# Editing a minibinder against a bacterial nucleotidyltransferase domain-containing protein

Target sequence: MAFQLEKITALAELYGTTRLYLFGSALDNPDEARDIDLACDGISGWKLYELAARLENELNIPFDVVPLSPPNKFTRLIEQRGRRLL

Starting binder sequence: GSSSEEEIRIKRRLAYLKRKLKRVKPRIKALKKLIAALKKSGGSPDIAEFIDAKEFQLYFLEYMKKRLEEAIAALQ

Predicted starting complex, target first:
């Protein structure tokens, strides 16, 4: 997991990400996680799906990427309970 | 070429979004079943805390499903 987190962060930075959180089952049960859920700032629109697709291709596991902006109930929960990667 | 290139791009985007939607639906179903089973087992503090974590996960999966459905609708 630690090696994969460094690669995830590097790819997210390449796409212009300014903040990045890990949340969901990969945070709670990393050995059993079937998907990796991320929240990010600094990119938007279709770039979010392009980052997810790039990560899926590089790491051979499904990714879901959601925006942190604009702030809402979900993004605040992610900021409170998630693990900040960037 | 630009009209044909746009049609190909839209088809690829729809295929990607629909594939992601197909993946999230069984995750939601499984998590709902797990939460229901845990709630039937009764209420130690450890079980209650575990249920809360699973309901948080379910909430985010439902949010992702909604985002995917909206993105698909916007392309059709």
């Amino acid at each position: 997991m630690a090696f994969q987190l460094e690669k995830i962060t590097a790819l997210a930075e390449l796409y212009g990400t300014t903040r990045l959180y890990l949340f969901g089952s990969a945070l709670d049960n990393p050995d059993e996680a079937r998907d990796i859920d991320l929240a990010c700032d600094g990119i938007s629109g279709w770039k979010l799906y392009e980052l997810a697709a790039r990560l899926e291709n590089e790491l051979n596991i499904p990714f879901d990427v959601v925006p942190l902006s604009p702030p809402n109930k979900f993004t605040r929960l992610i900021e409170q309970r998630g693990r900040r990667l960037l | 070429g630009s009209s044909s290139e746009e049609e190909i791009r839209i088809k690829r985007r729809l295929a990607y979004l629909k594939r992601k939607l197909k993946r999230v639906k069984p995750r939601i179903k499984a998590l709902k079943k797990l939460i229901a089973a845990l709630k039937k087992s009764g209420g130690s503090p450890d079980i209650a805390e575990f249920i809360d974590a699973k309901e948080f996960q379910l909430y985010f999966l439902e949010y992702m499903k909604k985002r995917l459905e909206e993105a698909i609708a916007a392309l059709q």

Every structure and binding outcome here was computed rather than measured.

## Design 1: Lys20Arg + Tyr59Trp

The predicted effect of Lys20Arg + Tyr59Trp on binding was strongly unfavorable. In the starting binder, Lys20 on helix 1 had formed salt bridges with target Glu56 and Asp64 and hydrogen-bonded to the target's Phe63 backbone. Tyr59 on helix 2 had rested against target Lys73, Phe74 and Leu77. Both replacements were bulkier and may have fitted poorly, but no reliable complex emerged to show this.

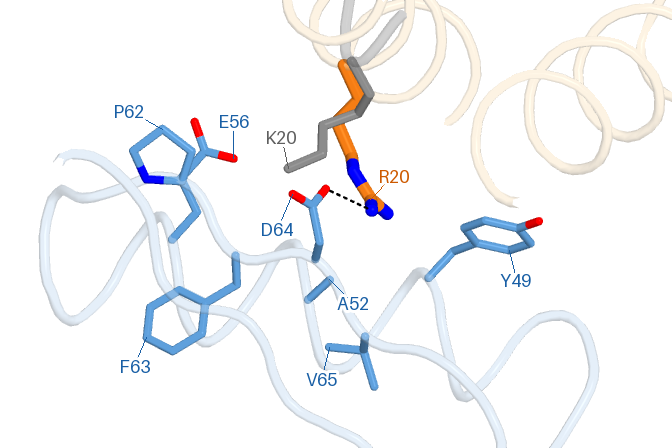
Lys20Arg near target Glu56, Phe63 and Asp64, with the old side chain gray, the new one orange and target residues blue. Throughout, dashed lines are the polar contacts of just the one model drawn; a bond that most other predictions lack is treated as absent in the text.

## Design 2: Arg13Tyr + Arg27Leu

Predicted affinity for Arg13Tyr + Arg27Leu fell sharply, and the binder's placement became uncertain. On helix 1, Arg13 had lain against target Trp46, while Arg27 had paired with target Asp35, Asp37 and Asp64. Leucine cannot offset that clustered negative charge, a plausible cost, though Tyr13 may also have contributed.

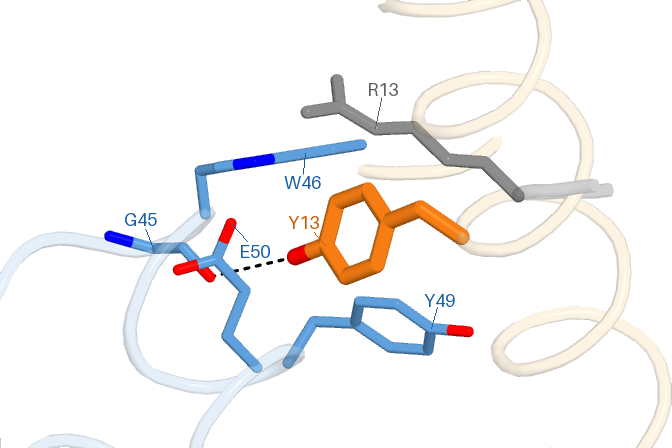
Arg13Tyr beside target Trp46, Tyr49 and Glu50.

## Design 3: Tyr63Trp + Met64Ile

For Tyr63Trp + Met64Ile, the predicted binding outlook was strongly positive, and this became the running best. On helix 2, Trp63 kept tyrosine's contacts with target Val66 and Phe74 and also reached Thr75. Ile64 stayed against target Asp64 but gave up Val66, and binder Lys54 gained a hydrogen bond to target Asn29. The broader indole ring probably covered this largely nonpolar patch better, although neither edit was tested alone.

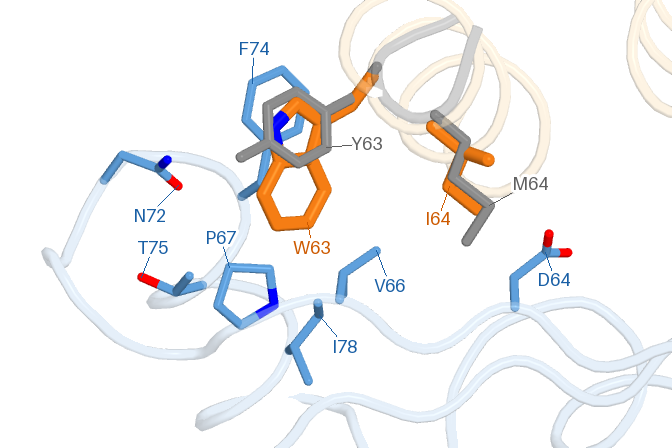
Tyr63Trp + Met64Ile among target Asp64, Val66, Phe74 and Thr75.

## Design 4: Ser3Met + Ile64Val

Swapped into the running best, Ser3Met + Ile64Val impaired predicted binding. Binder position 3 made no lasting contact either way, and Val64 still touched target Asp64. Binder Phe56 and Phe60 gained packing, but Lys54 and Gln57 lost hydrogen bonds to target Asn29 and Asp28, respectively. The shorter valine may have let helix 2 settle differently.

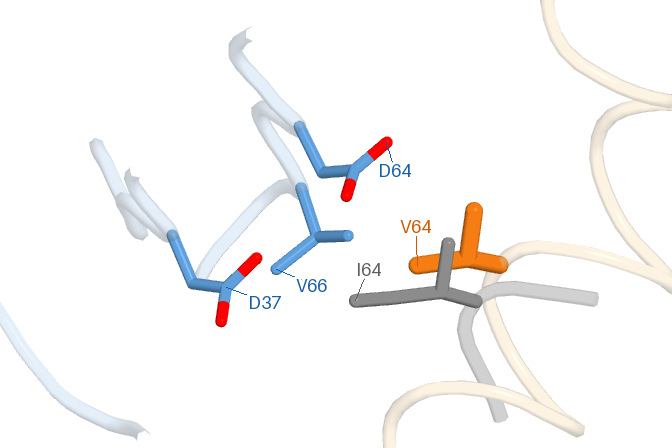
Ile64Val near target Asp37, Asp64 and Val66.

## Design 5: Trp63Ile + Ile64Phe

Trp63Ile + Ile64Phe had an unfavorable predicted effect on binding. Ile63 retained only target Phe74, giving up Val66 and Thr75, while Phe64 touched target Val66 as well as Asp64. The hydrogen bonds to target Asp28 and Asn29 disappeared again. Moving the aromatic ring one position along apparently did not replace tryptophan's coverage.

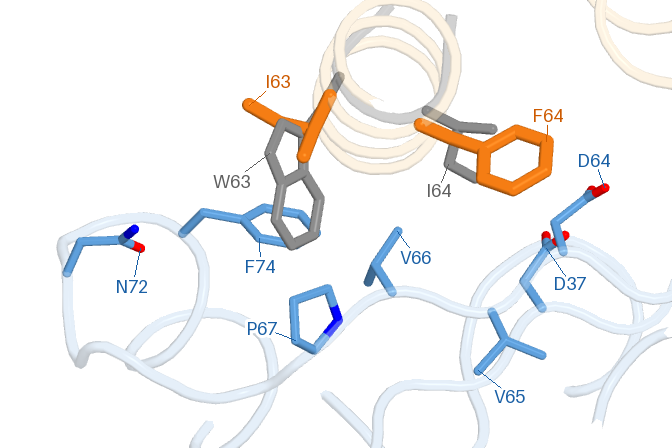
Trp63Ile + Ile64Phe near target Asp64, Val66 and Phe74.

## Design 6: Arg13Glu + Lys20Ser + Leu75Asn

With Arg13Glu + Lys20Ser + Leu75Asn, predicted affinity dropped steeply, leaving no dependable model of the complex. Binder Arg13 had contacted target Trp46, which Leu75 only grazed. Serine is uncharged and too short to reproduce Lys20's salt bridges, and Glu13 added negative charge facing an acidic surface. Either could have hurt.

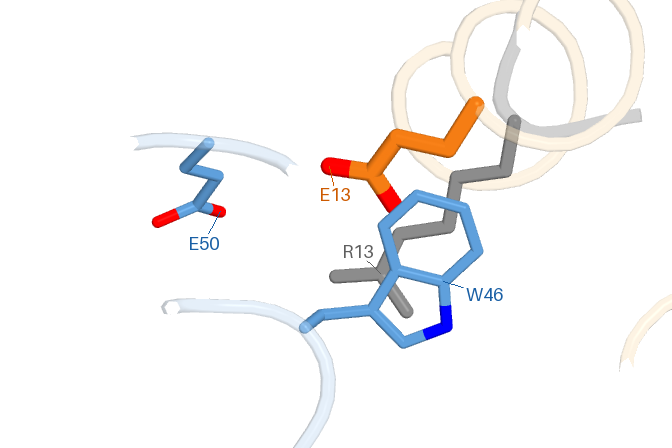
Arg13Glu near target Trp46 and Glu50, with the variant laid onto the earlier design's pose.

## Design 7: Leu17Phe + Lys54Leu + Arg67Tyr

The modelled outlook for Leu17Phe + Lys54Leu + Arg67Tyr was strongly negative. Binder Leu17 had nestled against target Trp46 and Tyr49, Lys54 had bonded to target Asn29, and Arg67 had lain along target Val66 and Pro67. The new rings may have crowded their sites, and leucine lacks a side-chain hydrogen-bond donor. Without a trustworthy pose, the cause stayed unresolved.

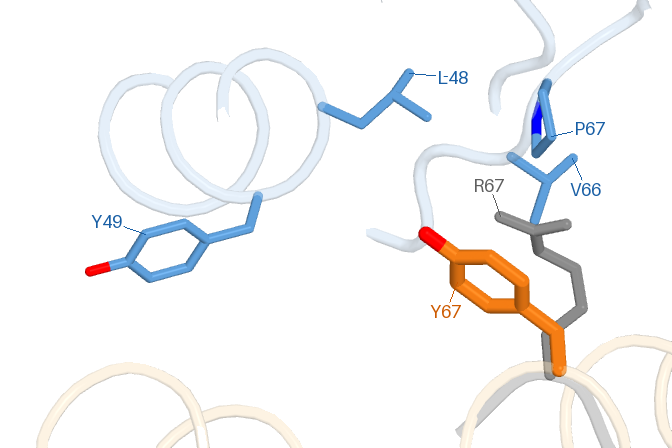
Arg67Tyr beside target Tyr49, Val66 and Pro67.

## Design 8: Ala30Arg + Phe56Val

Introducing Ala30Arg + Phe56Val boosted predicted binding, and both edits were carried forward. Binder position 30 had no persistent contact before or after, and Val56 only brushed target Leu77 and Arg81, where phenylalanine had packed. Binder Ile64 gained target Phe23, while Lys20 lost its bridge to target Asp64 and Leu68 loosened from target Tyr49. These contacts did not readily explain the gain.

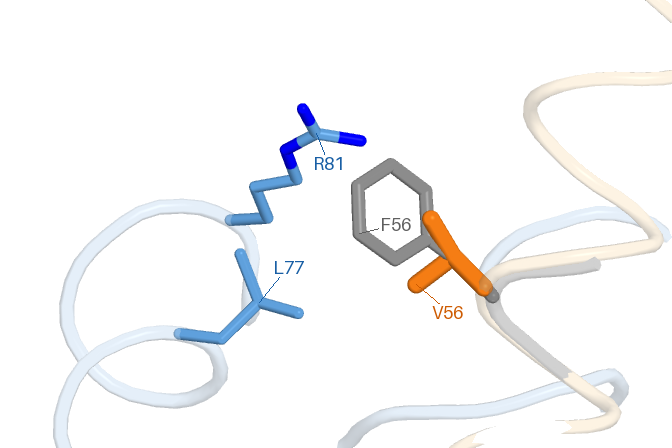
Phe56Val beside target Leu77 and Arg81.

## Design 9: Leu17Met + Lys20Trp

The computed effect of Leu17Met + Lys20Trp on binding was strongly unfavorable. Met17 kept target Trp46 but lost Tyr49. Trp20 lay against target Tyr49, Ala52 and Asp64 and hydrogen-bonded to Asp64, but lysine's links to target Glu56 and the Phe63 backbone were gone. So were the binder's bonds to target Asp28 and Asn29. Added packing seemed a poor substitute for charge at this acidic site.

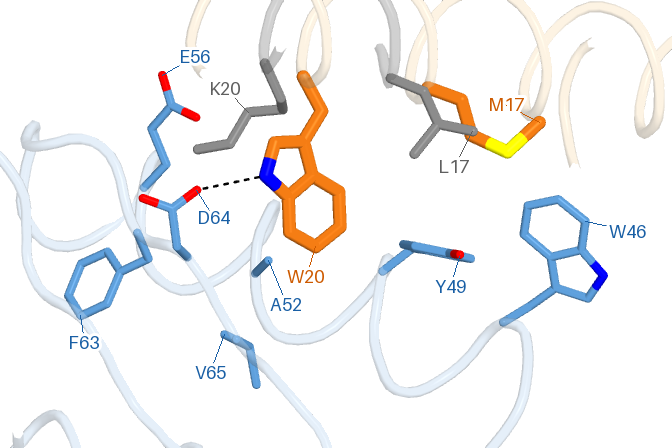
Leu17Met + Lys20Trp among target Trp46, Tyr49, Glu56 and Asp64.

## Design 10: Arg19Pro + Arg23Asn + Trp63Tyr

Predicted affinity for Arg19Pro + Arg23Asn + Trp63Tyr went down greatly. Binder Arg19 had only skimmed target Glu56, but Arg23 had engaged the target's Arg34 backbone, Asp35 and Pro62. Neither replacement held a contact, and proline tends to disrupt helices. Tyr63 also lost target Thr75 and Ile78, which tryptophan had reached in the running best, so several causes were plausible.

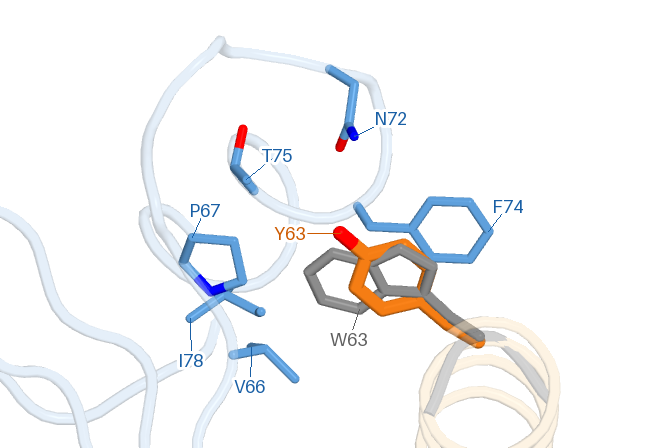
Trp63Tyr near target Val66, Phe74, Thr75 and Ile78.

## Design 11: Tyr16Asn + Val56Trp + Tyr59Trp

For Tyr16Asn + Val56Trp + Tyr59Trp, the predicted outlook was very poor, with no credible bound arrangement. Binder Tyr16 had covered target Tyr49 and Ala53 and hydrogen-bonded to Glu56, a span too great for asparagine. The tryptophans, about a helical turn apart, may also have competed for room near target Leu77.

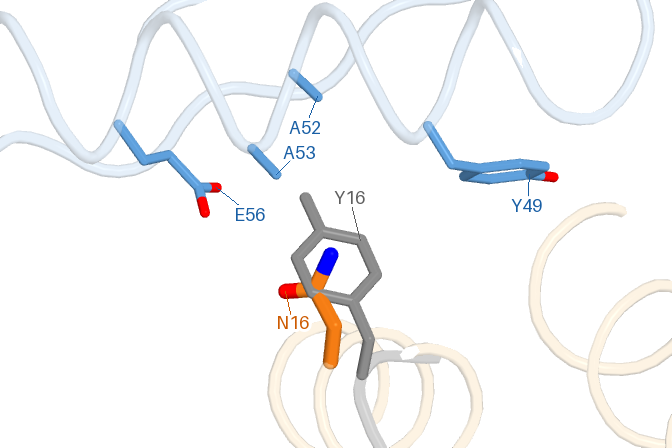
Tyr16Asn beside target Tyr49, Ala53 and Glu56.

## Design 12: Trp63Tyr + Ile64Val

Placed in the running best, Trp63Tyr + Ile64Val severely impaired predicted binding. Val64 preserved isoleucine's contacts with target Phe23 and Asp64, whereas Tyr63 again fell short of target Thr75 and Ile78. Binder Lys54 and Gln57 both let go of target Asn29. The decline exceeded that of design 4, which also carried Val64, hinting that the tryptophan mattered.

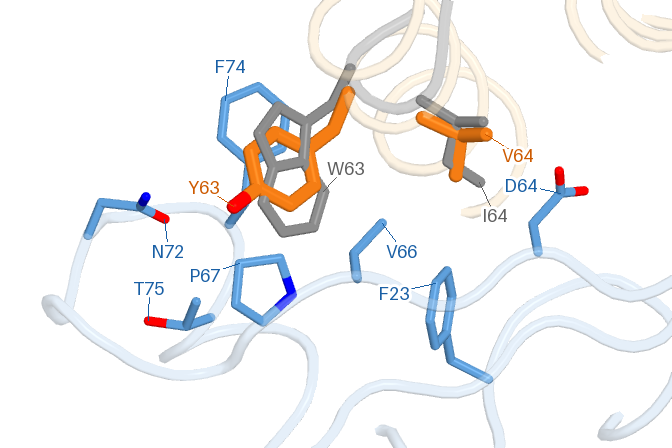
Trp63Tyr + Ile64Val among target Phe23, Asp64, Phe74 and Thr75.

## Design 13: Ile64Val + Arg67Met

Ile64Val + Arg67Met was predicted to affect binding unfavorably. Met67 kept arginine's packing on target Val66 and Pro67 and added a backbone hydrogen bond with target Tyr49. Val64, however, lost target Phe23, and binder Gln57 slipped off target Gly24 and Ser25. Valine's recurrence in declining designs suggested that isoleucine's extra carbon was useful.

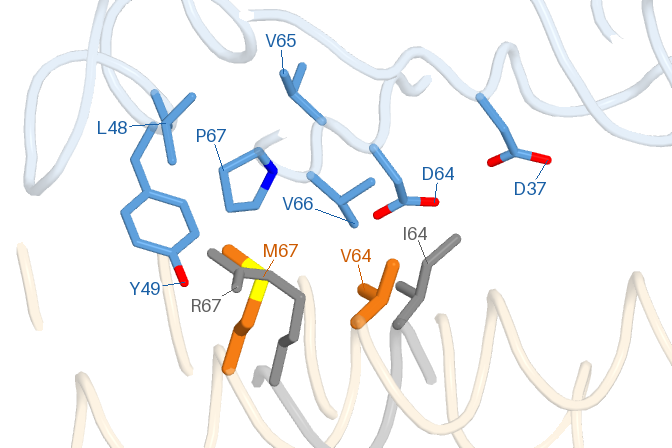
Ile64Val + Arg67Met near target Tyr49, Asp64, Val66 and Pro67.

## Design 14: Tyr16Arg + Arg27Gln

Computed affinity for Tyr16Arg + Arg27Gln plunged, and the binder could not be placed reliably. Arg16 removed the ring that had lain on target Tyr49 and Ala53. Gln27 could donate hydrogen bonds but lacked the charge to pair with target Asp35, Asp37 and Asp64. As in design 2, losing that charge was a likely contributor.

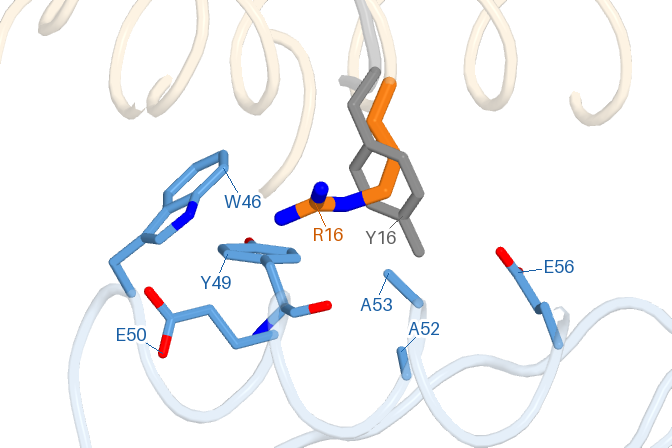
Tyr16Arg near target Tyr49, Ala53 and Glu56, with the variant laid onto the earlier design's pose.

## Design 15: Lys54Arg + Tyr59Ala + Ile64Ser

The predicted binding outlook for Lys54Arg + Tyr59Ala + Ile64Ser was negative. Arg54 merely grazed target Asp28 and Asn29, without lysine's hydrogen bond. Ala59 gave up target Lys73 and Leu77 and scarcely reached Phe74. Ser64 hydrogen-bonded to target Asp64 but left Phe23. The new polar bond probably could not repay the lost nonpolar packing.

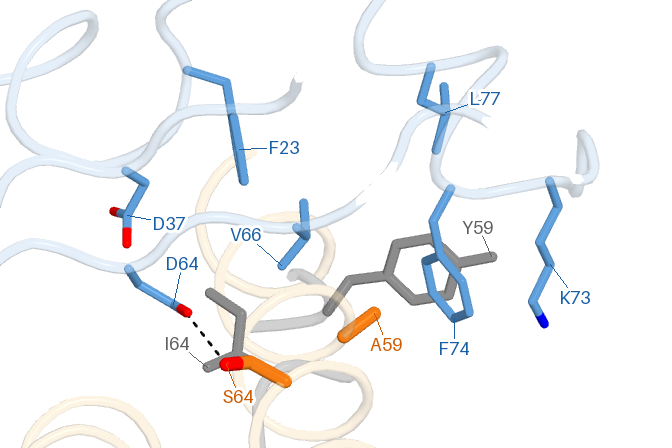
Tyr59Ala + Ile64Ser near target Phe23, Asp64, Phe74 and Leu77.

## Design 16: Pro26Arg + Ala53Arg + Leu68Tyr

Swapped in together, Pro26Arg + Ala53Arg + Leu68Tyr boosted predicted binding and gave a new running best. Binder position 26 stayed clear of the target, and position 53 still just brushed target Asp28. Where Leu68 had hardly reached target Tyr49, Tyr68 packed on it and on Asp64, also hydrogen-bonding to the latter. Binder Arg19 and Lys20 gained salt bridges to target Glu56 and Asp64, respectively, while Tyr16 lost its bond to target Glu56. Tyrosine's reach, added positive charge or removal of a helical proline could each have helped.

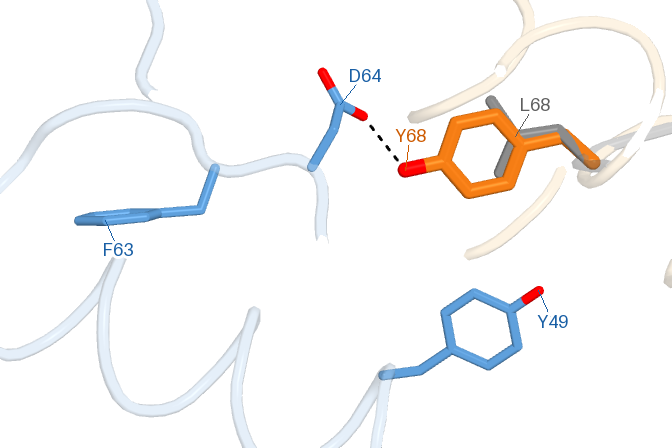
Leu68Tyr beside target Tyr49, Phe63 and Asp64.

## Design 17: Phe50Asn + Phe60Met + Tyr68Val

The predicted effect of Phe50Asn + Phe60Met + Tyr68Val was roughly neutral, so the running best stood. Binder position 50 remained marginal to target Asn29. Met60 kept phenylalanine's contacts with target Phe23, Leu77 and Ile78 and added Phe74. Val68 lost target Asp64 and scarcely met Tyr49, while binder Lys54 gained a salt bridge to target Glu32. Either gains offset losses, or Tyr68 mattered less than its contacts implied.

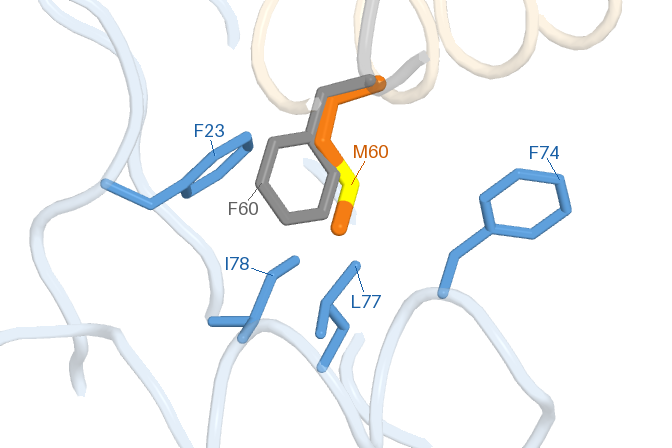
Phe60Met among target Phe23, Phe74, Leu77 and Ile78.

## Design 18: Arg27Asn + Ile64Arg + Arg67Ile

Predicted affinity for Arg27Asn + Ile64Arg + Arg67Ile fell far below that of the running best. Asn27 lost arginine's salt bridges and barely reached target Asp35. Arg64 paired with target Asp37 and Asp64 but left Phe23, and Ile67 kept target Val66 without Pro67. Supplying the charge from helix 2 apparently did not make up for these losses.

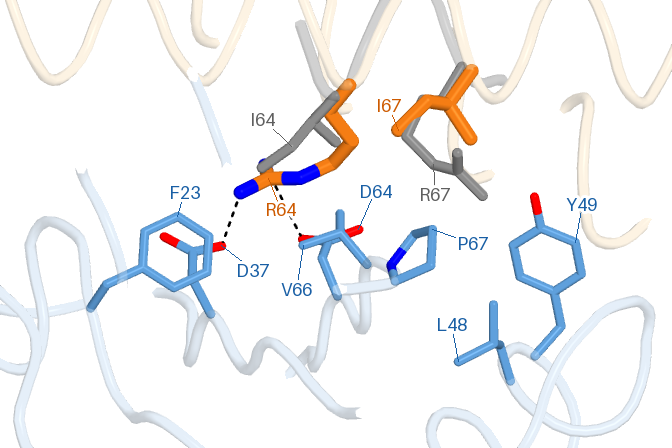
Ile64Arg + Arg67Ile near target Phe23, Asp37, Asp64 and Pro67.

## What the predictions favor

Design 16 was the best overall, with far stronger predicted binding than the start. It carried Pro26Arg + Ala30Arg + Ala53Arg + Phe56Val + Tyr63Trp + Met64Ile + Leu68Tyr.

Final binder sequence: GSSSEEEIRIKRRLAYLKRKLKRVKRRIKRLKKLIAALKKSGGSPDIAEFIDRKEVQLYFLEWIKKRYEEAIAALQ

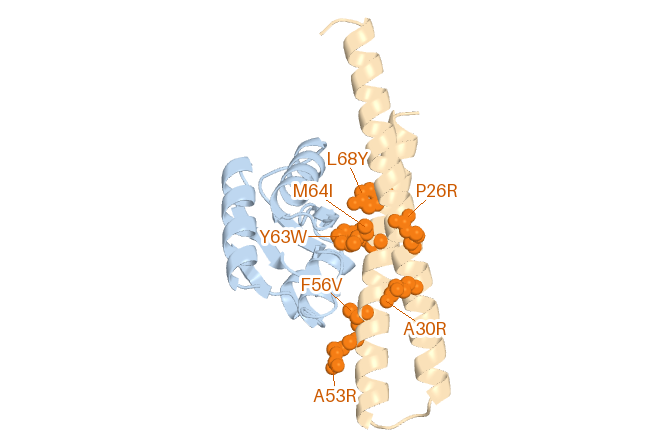
The final complex, with the target pale blue, the binder pale orange and side chains that differ from the start as orange spheres.

Because edits always came in groups, preferences at single positions remained inferences. On helix 1, the predictions favored Lys20, Arg23 and Arg27 facing the acidic surface of target Asp35, Asp37, Glu56 and Asp64. Beside them, binder Arg13, Tyr16 and Leu17 supplied packing around target Trp46 and Tyr49.

On helix 2, they favored a broad tryptophan at 63 over target Val66, Phe74, Thr75 and Ile78, and isoleucine at 64 against target Phe23. Binder Tyr59 and a sizeable nonpolar residue at 60, phenylalanine or methionine, covered the patch around target Leu77. Long Arg67 lay along target Pro67, and polar Lys54 and Gln57 bonded to the target's Asp28 and Asn29 region. Binder position 56 needed no ring, and 68 appeared tolerant.

The predictions argued against neutralizing binder positions 20, 23 or 27, replacing Tyr16, shrinking Trp63 or Ile64, and assuming that a bulkier residue at 17, 20 or 59 would fit better.